# Refining an antibody Fv against the GGDEF domain of sll1895

The starting design is an antibody Fv that sits across two helices and their adjoining loops on the GGDEF domain of sll1895, an uncharacterized Synechocystis protein.

Target: SVLGLVLLGFRELQSLNDLLGHSVADEVLKIITERLSAHVRLEDLLCRWRGDTFILLIQSCRNLDEIEVFVRRLLAVLKRPFFIANNPLYLQGYAGIACYPNHGDNVEILLNRVGIALNEVKDIGSRQYCFYEE

Starting design: VH: QVQLVQSGAEVKKPGASVKVSCKAFGYIDTKSRTHWVRQAPGQGLEWVGWISAGGIETNYAQKFQGRVTMTRDTSISTAYMELSRLRSDDTAVYYCARNLNNEPGIDIWGQGTMVTVSS VL: DIQMTQSPSSVSASVGDRVTIACRASESVDDDLNWYQQRPGKAPQLLIYAASSLASGVPSRFSGSGSGTDFTLTINSLQPEDFATYYCQQDYAGLWTFGGGTKLEIK

Here is the predicted structure of the unmutated complex.
Amino acid sequence: SVLGLVLLGFRELQSLNDLLGHSVADEVLKIITERLSAHVRLEDLLCRWRGDTFILLIQSCRNLDEIEVFVRRLLAVLKRPFFIANNPLYLQGYAGIACYPNHGDNVEILLNRVGIALNEVKDIGSRQYCFYEE
Amino acid sequence: QVQLVQSGAEVKKPGASVKVSCKAFGYIDTKSRTHWVRQAPGQGLEWVGWISAGGIETNYAQKFQGRVTMTRDTSISTAYMELSRLRSDDTAVYYCARNLNNEPGIDIWGQGTMVTVSS
Amino acid sequence: DIQMTQSPSSVSASVGDRVTIACRASESVDDDLNWYQQRPGKAPQLLIYAASSLASGVPSRFSGSGSGTDFTLTINSLQPEDFATYYCQQDYAGLWTFGGGTKLEIK
């Protein structure tokens, strides 16, 4: 089996911090956390990572295709608006993926490579996700 | 053994409200969304909406937006669905459902609650 | 928003027959399509998730196929316990819509 390390970012969150202030941005992050948690399995791990990003560990997958399907479904869930005081907020989620053992054999390598994958998605703009590539 | 047990049948008049409960037994529910689905006599299944395990997020089918409220009491492992301004075409069996631990291949359904709306 | 159209509305068949039920979505749901079985007076039970994956405990005579907008449930070698109503259900982006159902009756 394989493990999928997924780093999730949102293109609009920095602008929200600047516009709405730190306290409101924290409430947005709590609502995002609630939605993500509602769509991951008990065995999967989800936590807030650096800044406005989230890290997810997907366990018990047979291959990279299963990890990819999981990530695509999660990104589709995030396209639905989030409501803050009854106002819709639309966020663009994007994800980098690095898998054990395919993309590294220890946590430090995988964390580095998932970050590289996330930056690649962020830079291209037309993609929602990608796996780490050499 | 994991079960969802719903409150008993209700008879209501048009214009009233009904609140159906769905209590989980056999595990601590930390992640599962609770879906509500209804079925009018002789008719198909109709999704009403869901509420997150923490009770913070709800999603309602457009048809029910404005008339349905879903809540949770995590201290007693119970989800609720309240439907207001009842009409005769709200007569149906109302089911709660979950995917155990959000596993897509393992569903759990309550036994259903018959709600009859008549004058 | 997403509409699910299911056909046929009923089927008469004999034990041992092969039956195919179709389901069409009004827009793509990728492979986020599930199939349920419901016996009279009972809650639905999941048969197939993600278009083609068997749910826990479901016999291999059930199979699902399709992606995008067109999906099929196939039951090979019908057994007496298979006479029930079948529903497709999309769950794209975590929101549900059911098809109208197909009642499978003994011939």

Binder residues are marked heavy or light, and unmarked residues belong to the target; numbering is sequential along each chain. CDR-H2 meets E34 and R35, CDR-H1 and CDR-H3 follow the stretch from A38 to D44, and the light chain covers R73, A76 and R80. All structures and effects on binding are a prediction model's plausible guesses, not measurements. Each round alters the baseline, the best design so far.

## Round 1

Heavy N102D and E103Q, in CDR-H3, bring a large predicted loss. Heavy N102 originally hydrogen-bonds to the backbone of A38 and V40, while heavy E103 lies near the like-charged E43. The variant cannot be placed reliably, perhaps because aspartate lacks asparagine's hydrogen-bond donor.

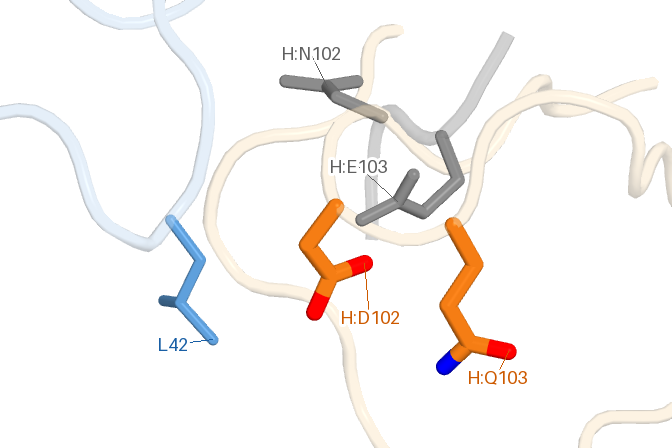
Heavy N102D and E103Q near L42, with the old binder overlaid on the new pose (old side chains gray, new orange, target blue). Dashes in these pictures mark polar contacts in a single prediction; some don't hold up in repeat predictions, and the text doesn't count them.

## Round 2

With heavy S52N and light D31V, predicted affinity decreases sharply. The serine hydrogen-bonds to E34, whereas the aspartate only grazes R73. That makes the heavy change the likelier cause, although the new pose is uncertain.

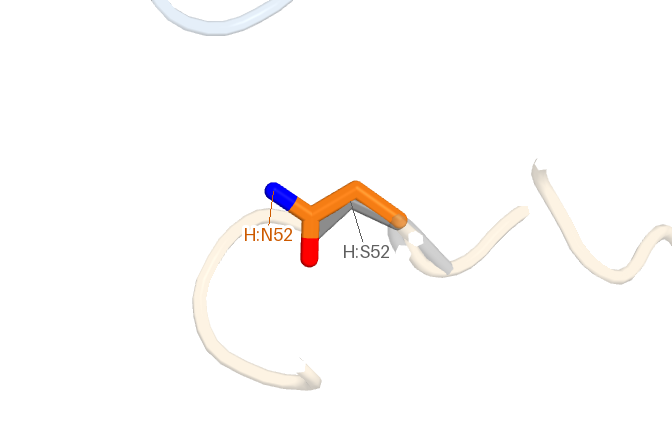
Heavy S52N, with the old binder overlaid on the new pose.

## Round 3

Heavy G54S comes out far behind in the prediction. Serine keeps glycine's backbone hydrogen bond to E34 and adds another, but heavy K31 loses contacts along V40 to L42. The local contacts do not explain the loss.

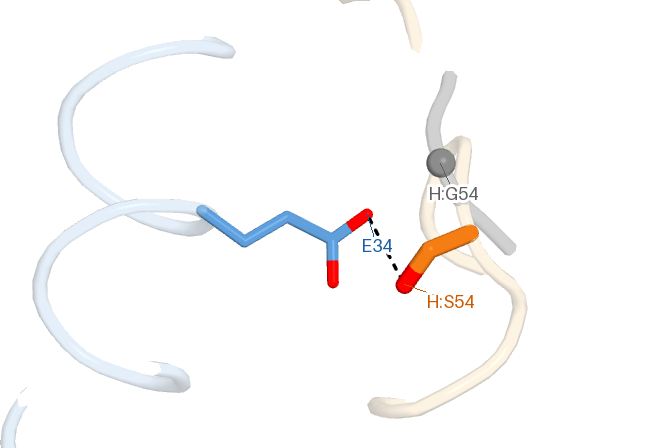
Heavy G54S beside E34.

## Round 4

Heavy N59W is predicted to be harmless, without improving on the baseline. This CDR-H2 position exchanges a hydrogen bond to R80 for packing against R35 and R80, apparently an even trade, and the change is not kept.

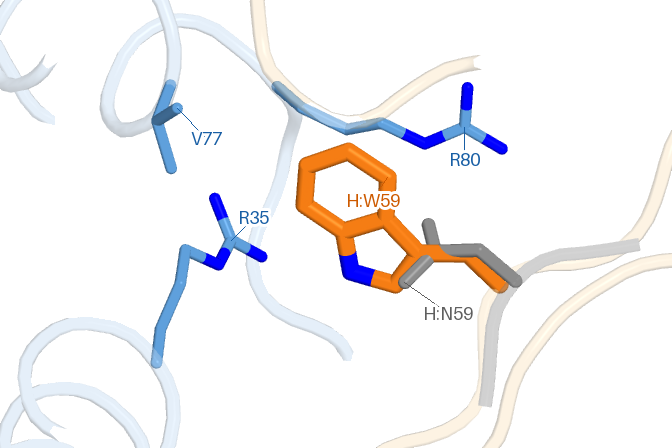
Heavy N59W with R35, V77 and R80.

## Round 5

Heavy K31R and light G94D yield a predicted gain and enter the baseline. In CDR-H1, arginine hydrogen-bonds to the backbone of V40 and R41, where lysine reaches that of R41 and D44. In CDR-L3, a glycine with little contact becomes an aspartate that hydrogen-bonds to H39 and forms a salt bridge with R80. Either change could contribute.

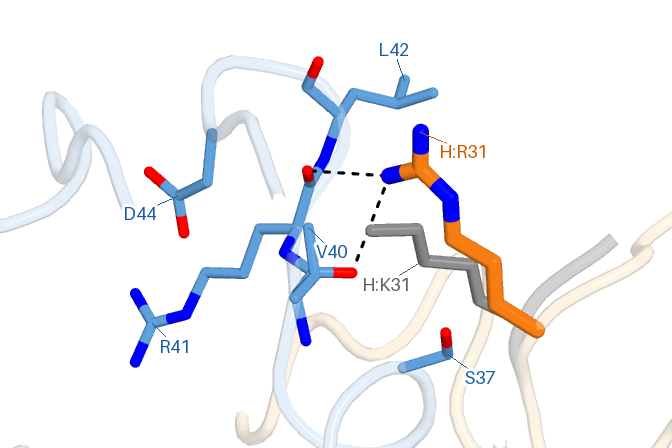
Heavy K31R with S37, V40, R41, L42 and D44.

## Round 6

Predicted affinity falls steeply with heavy G54V and light D94L, and no dependable pose emerges. Leucine cannot reproduce aspartate's polar bonds to H39 and R80, though valine beside E34 may share the blame.

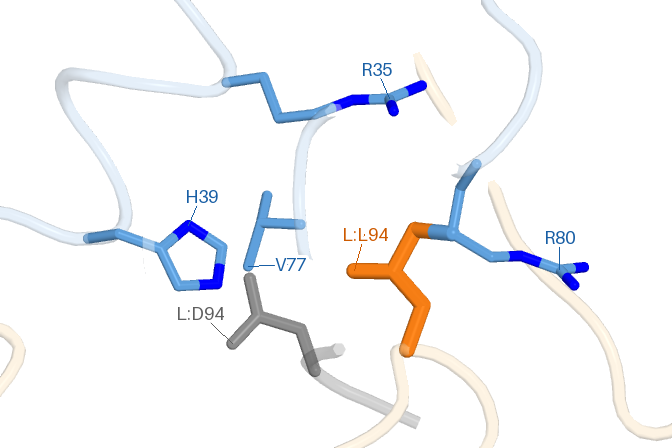
Light D94L with R35, H39, V77 and R80.

## Round 7

The reversion heavy R31K is predicted to be harmful. Lysine rests against S37 without arginine's bonds to the V40 and R41 backbone. Since light D94 remains, arginine helps in its own right here, plausibly because its guanidinium can bridge neighboring carbonyls.

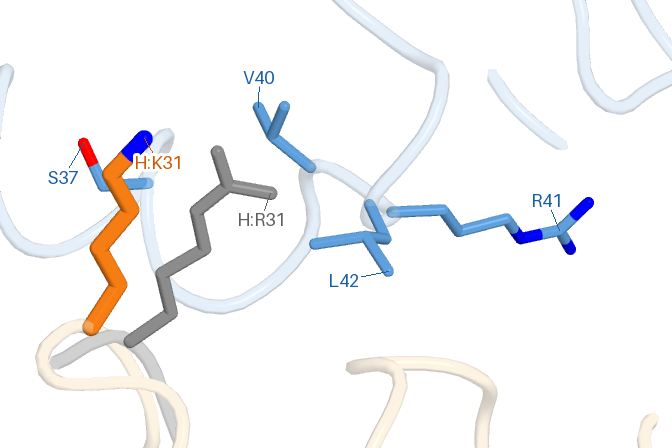
Heavy R31K with S37, V40, R41 and L42.

## Round 8

Heavy N102L with light A93V gives a large predicted loss. Leucine forfeits asparagine's hydrogen bonds to the backbone of S37, A38 and V40. Valine retains the backbone bond to R80 and adds packing against A76 and V77, so suspicion falls mainly on leucine.

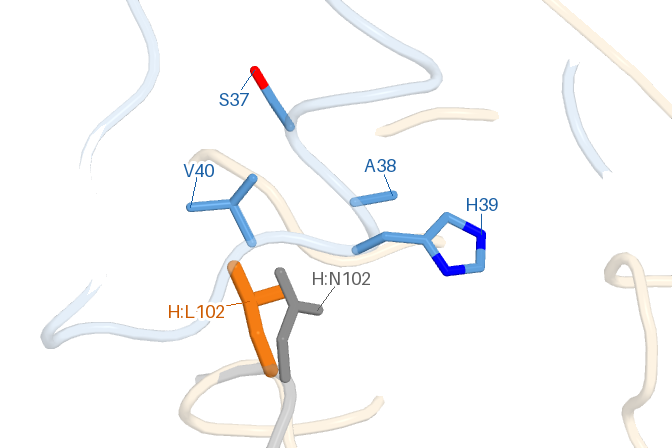
Heavy N102L with S37, A38, H39 and V40.

## Round 9

Light D94Q alone greatly decreases predicted affinity. Without the aspartate that engages H39 and R80, the Fv finds no convincing placement. Glutamine can still hydrogen-bond, which suggests that negative charge or shorter reach matters here.

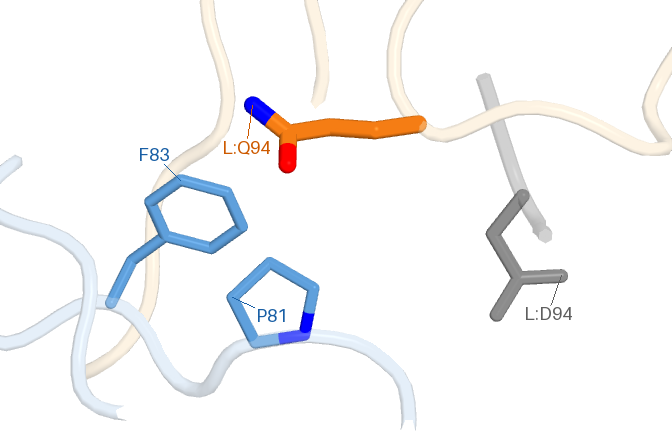
Light D94Q near P81 and F83, with the old binder overlaid on the new pose.

## Round 10

Heavy R31L and N102M together fall far behind in the prediction, leaving the pose unresolved. Both replace hydrogen-bond donors with hydrophobic side chains, which probably suit the target backbone between S37 and R41 poorly.

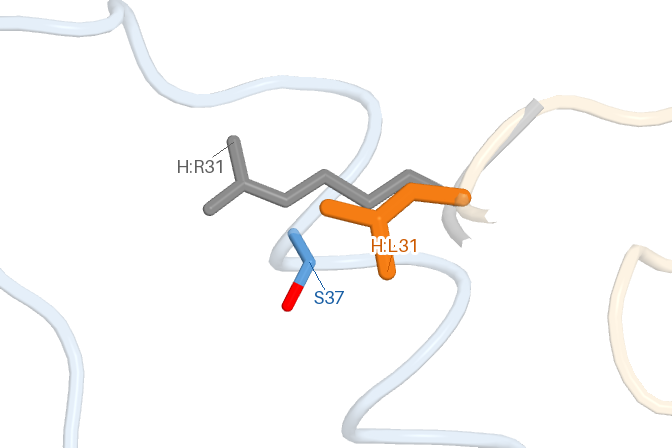
Heavy R31L near S37, with the old binder overlaid on the new pose.

## Round 11

Heavy R31Q and G54E are predicted to be very harmful. Glutamine merely brushes the loop to which arginine hydrogen-bonds. Glutamate preserves the backbone bond to E34 but lies against that acidic residue, so repulsion may add to the cost.

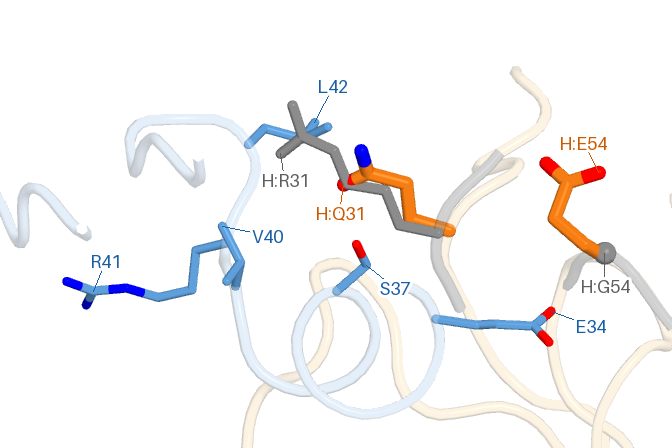
Heavy R31Q and G54E with E34, S37, V40, R41 and L42.

## Round 12

Heavy R33W and G54K leave predicted affinity about level and are not retained. Tryptophan keeps the A38 contact, adds R35 and removes a positive charge near R80. Lysine lies against E34 with the backbone bond intact, so glycine is not indispensable, at least in this pairing.

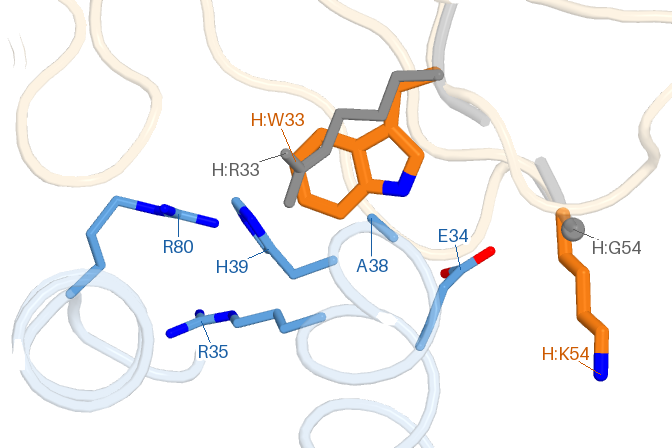
Heavy R33W and G54K with E34, R35, A38, H39 and R80.

## Round 13

A predicted loss follows heavy E103R and light D32S. Arginine removes the like-charge pairing with E43 but gives up packing against R41. In CDR-L1, serine reduces a salt bridge with R73 to a hydrogen bond. Either sacrifice might outweigh the relief.

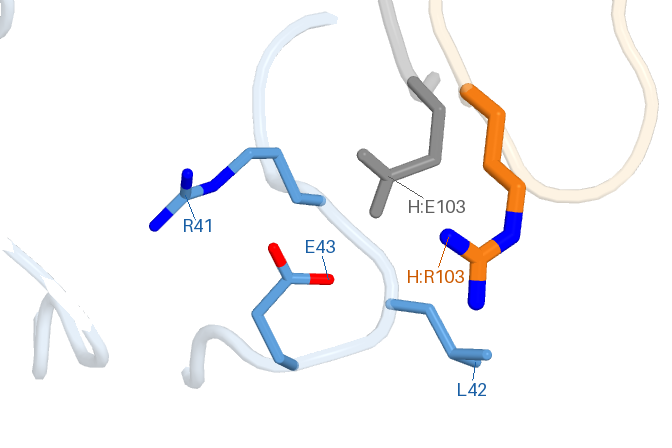
Heavy E103R with R41, L42 and E43.

## Round 14

Heavy E57L with N59W lowers predicted affinity severely, and the pose becomes unreliable. Leucine cannot form glutamate's salt bridges with R35 and R80. Heavy N59 hardly reaches R80, and tryptophan there is tolerated on the earlier baseline, so the missing acid is the probable cause.

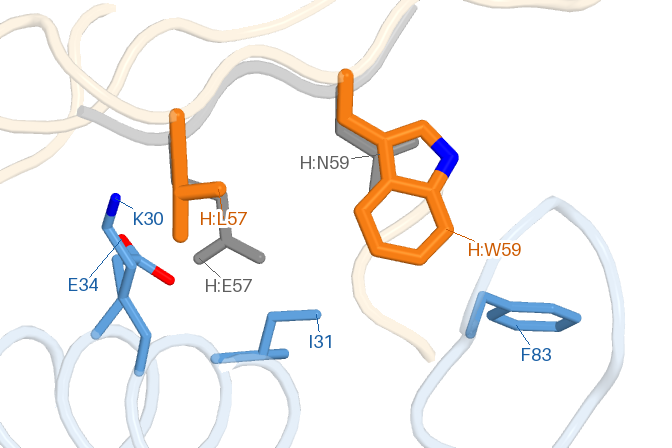
Heavy E57L and N59W near K30, I31, E34 and F83, with the old binder overlaid on the new pose.

## Round 15

Light D31L and D32F come out ahead in the prediction and are carried forward. Leucine exchanges a marginal R73 contact for packing against V69. Phenylalanine gives up the R73 salt bridge and lies against R72 and R73. This patch seems to welcome nonpolar cover, as arginines can pack well with aromatic rings, but neither change is tested alone.

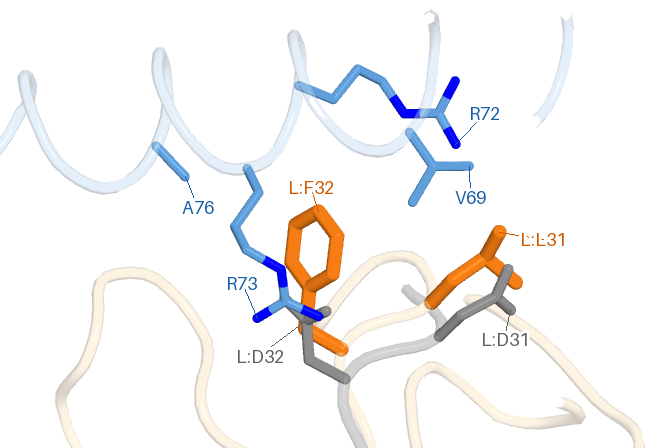
Light D31L and D32F with V69, R72, R73 and A76.

## Round 16

Heavy S52K and light Y92M produce a large predicted loss, with no trustworthy pose. Lysine may be too long for the place where serine bonds to E34, and methionine may replace tyrosine poorly against A76. Their effects cannot be separated.

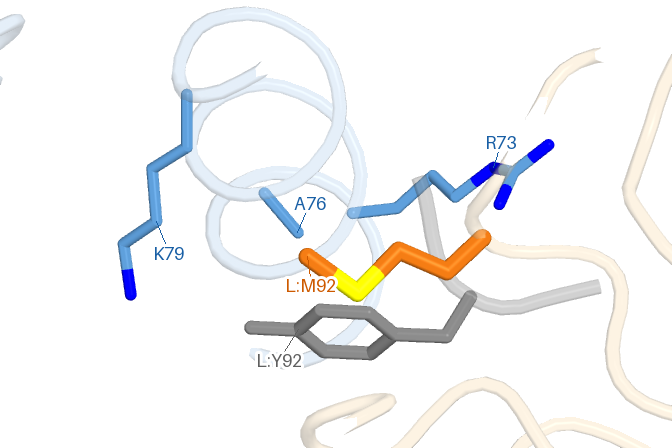
Light Y92M with R73, A76 and K79.

## Round 17

With light A50Q, predicted affinity increases slightly, and the change joins the baseline. Alanine at this CDR-L2 position makes no consistent contact, whereas the longer glutamine reaches V69 and hydrogen-bonds to R73, presumably extending the interface a little.

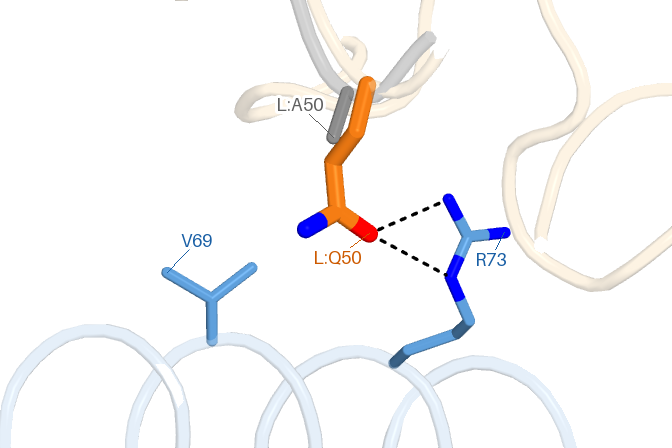
Light A50Q with V69 and R73.

## Round 18

Light D30K is predicted to be strongly harmful. This CDR-L1 aspartate forms a salt bridge with R72. Lysine contacts V69 but brings a positive charge beside R72, probably turning attraction into repulsion.

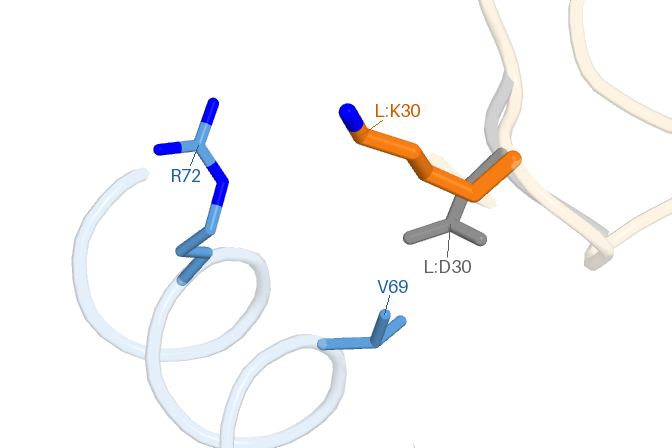
Light D30K near V69 and R72, with the old binder overlaid on the new pose.

## The final design and what the target wants

The best design, from round 17, combines heavy K31R with light D31L, D32F, A50Q and G94D. It comes out far ahead of the start in the prediction, with a confidently modelled interface.

Final design: VH: QVQLVQSGAEVKKPGASVKVSCKAFGYIDTRSRTHWVRQAPGQGLEWVGWISAGGIETNYAQKFQGRVTMTRDTSISTAYMELSRLRSDDTAVYYCARNLNNEPGIDIWGQGTMVTVSS VL: DIQMTQSPSSVSASVGDRVTIACRASESVDLFLNWYQQRPGKAPQLLIYQASSLASGVPSRFSGSGSGTDFTLTINSLQPEDFATYYCQQDYADLWTFGGGTKLEIK

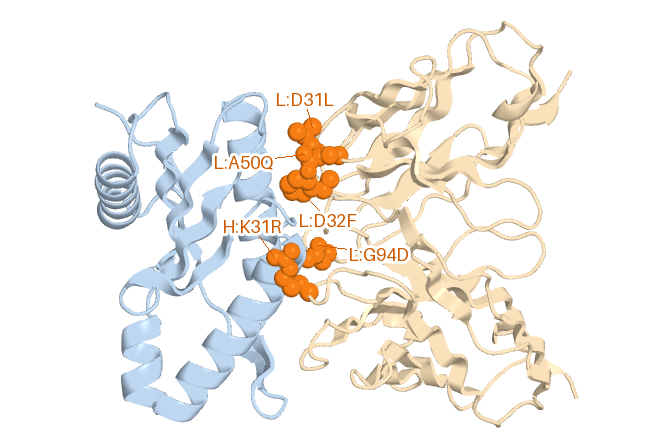
The final complex, with the target pale blue, the binder pale orange and side chains that differ from the start as orange spheres.

The predictions favor hydrogen-bond donors facing the target backbone around S37 to V40, namely heavy R31 and, on evidence from paired changes, heavy N102. They also favor acids opposite target arginines: light D94 at R80 and H39, light D30 at R72, and probably heavy E57 between R35 and R80. Around V69, R72 and R73, they prefer the nonpolar pair light L31 and F32, with a small benefit from light Q50.

The changes to avoid are those that strip these donors or neutralize or reverse these acids. Near E34, the small heavy S52 and G54 remain the safest predicted choices: every variant there falls far behind, except heavy G54K paired with heavy R33W.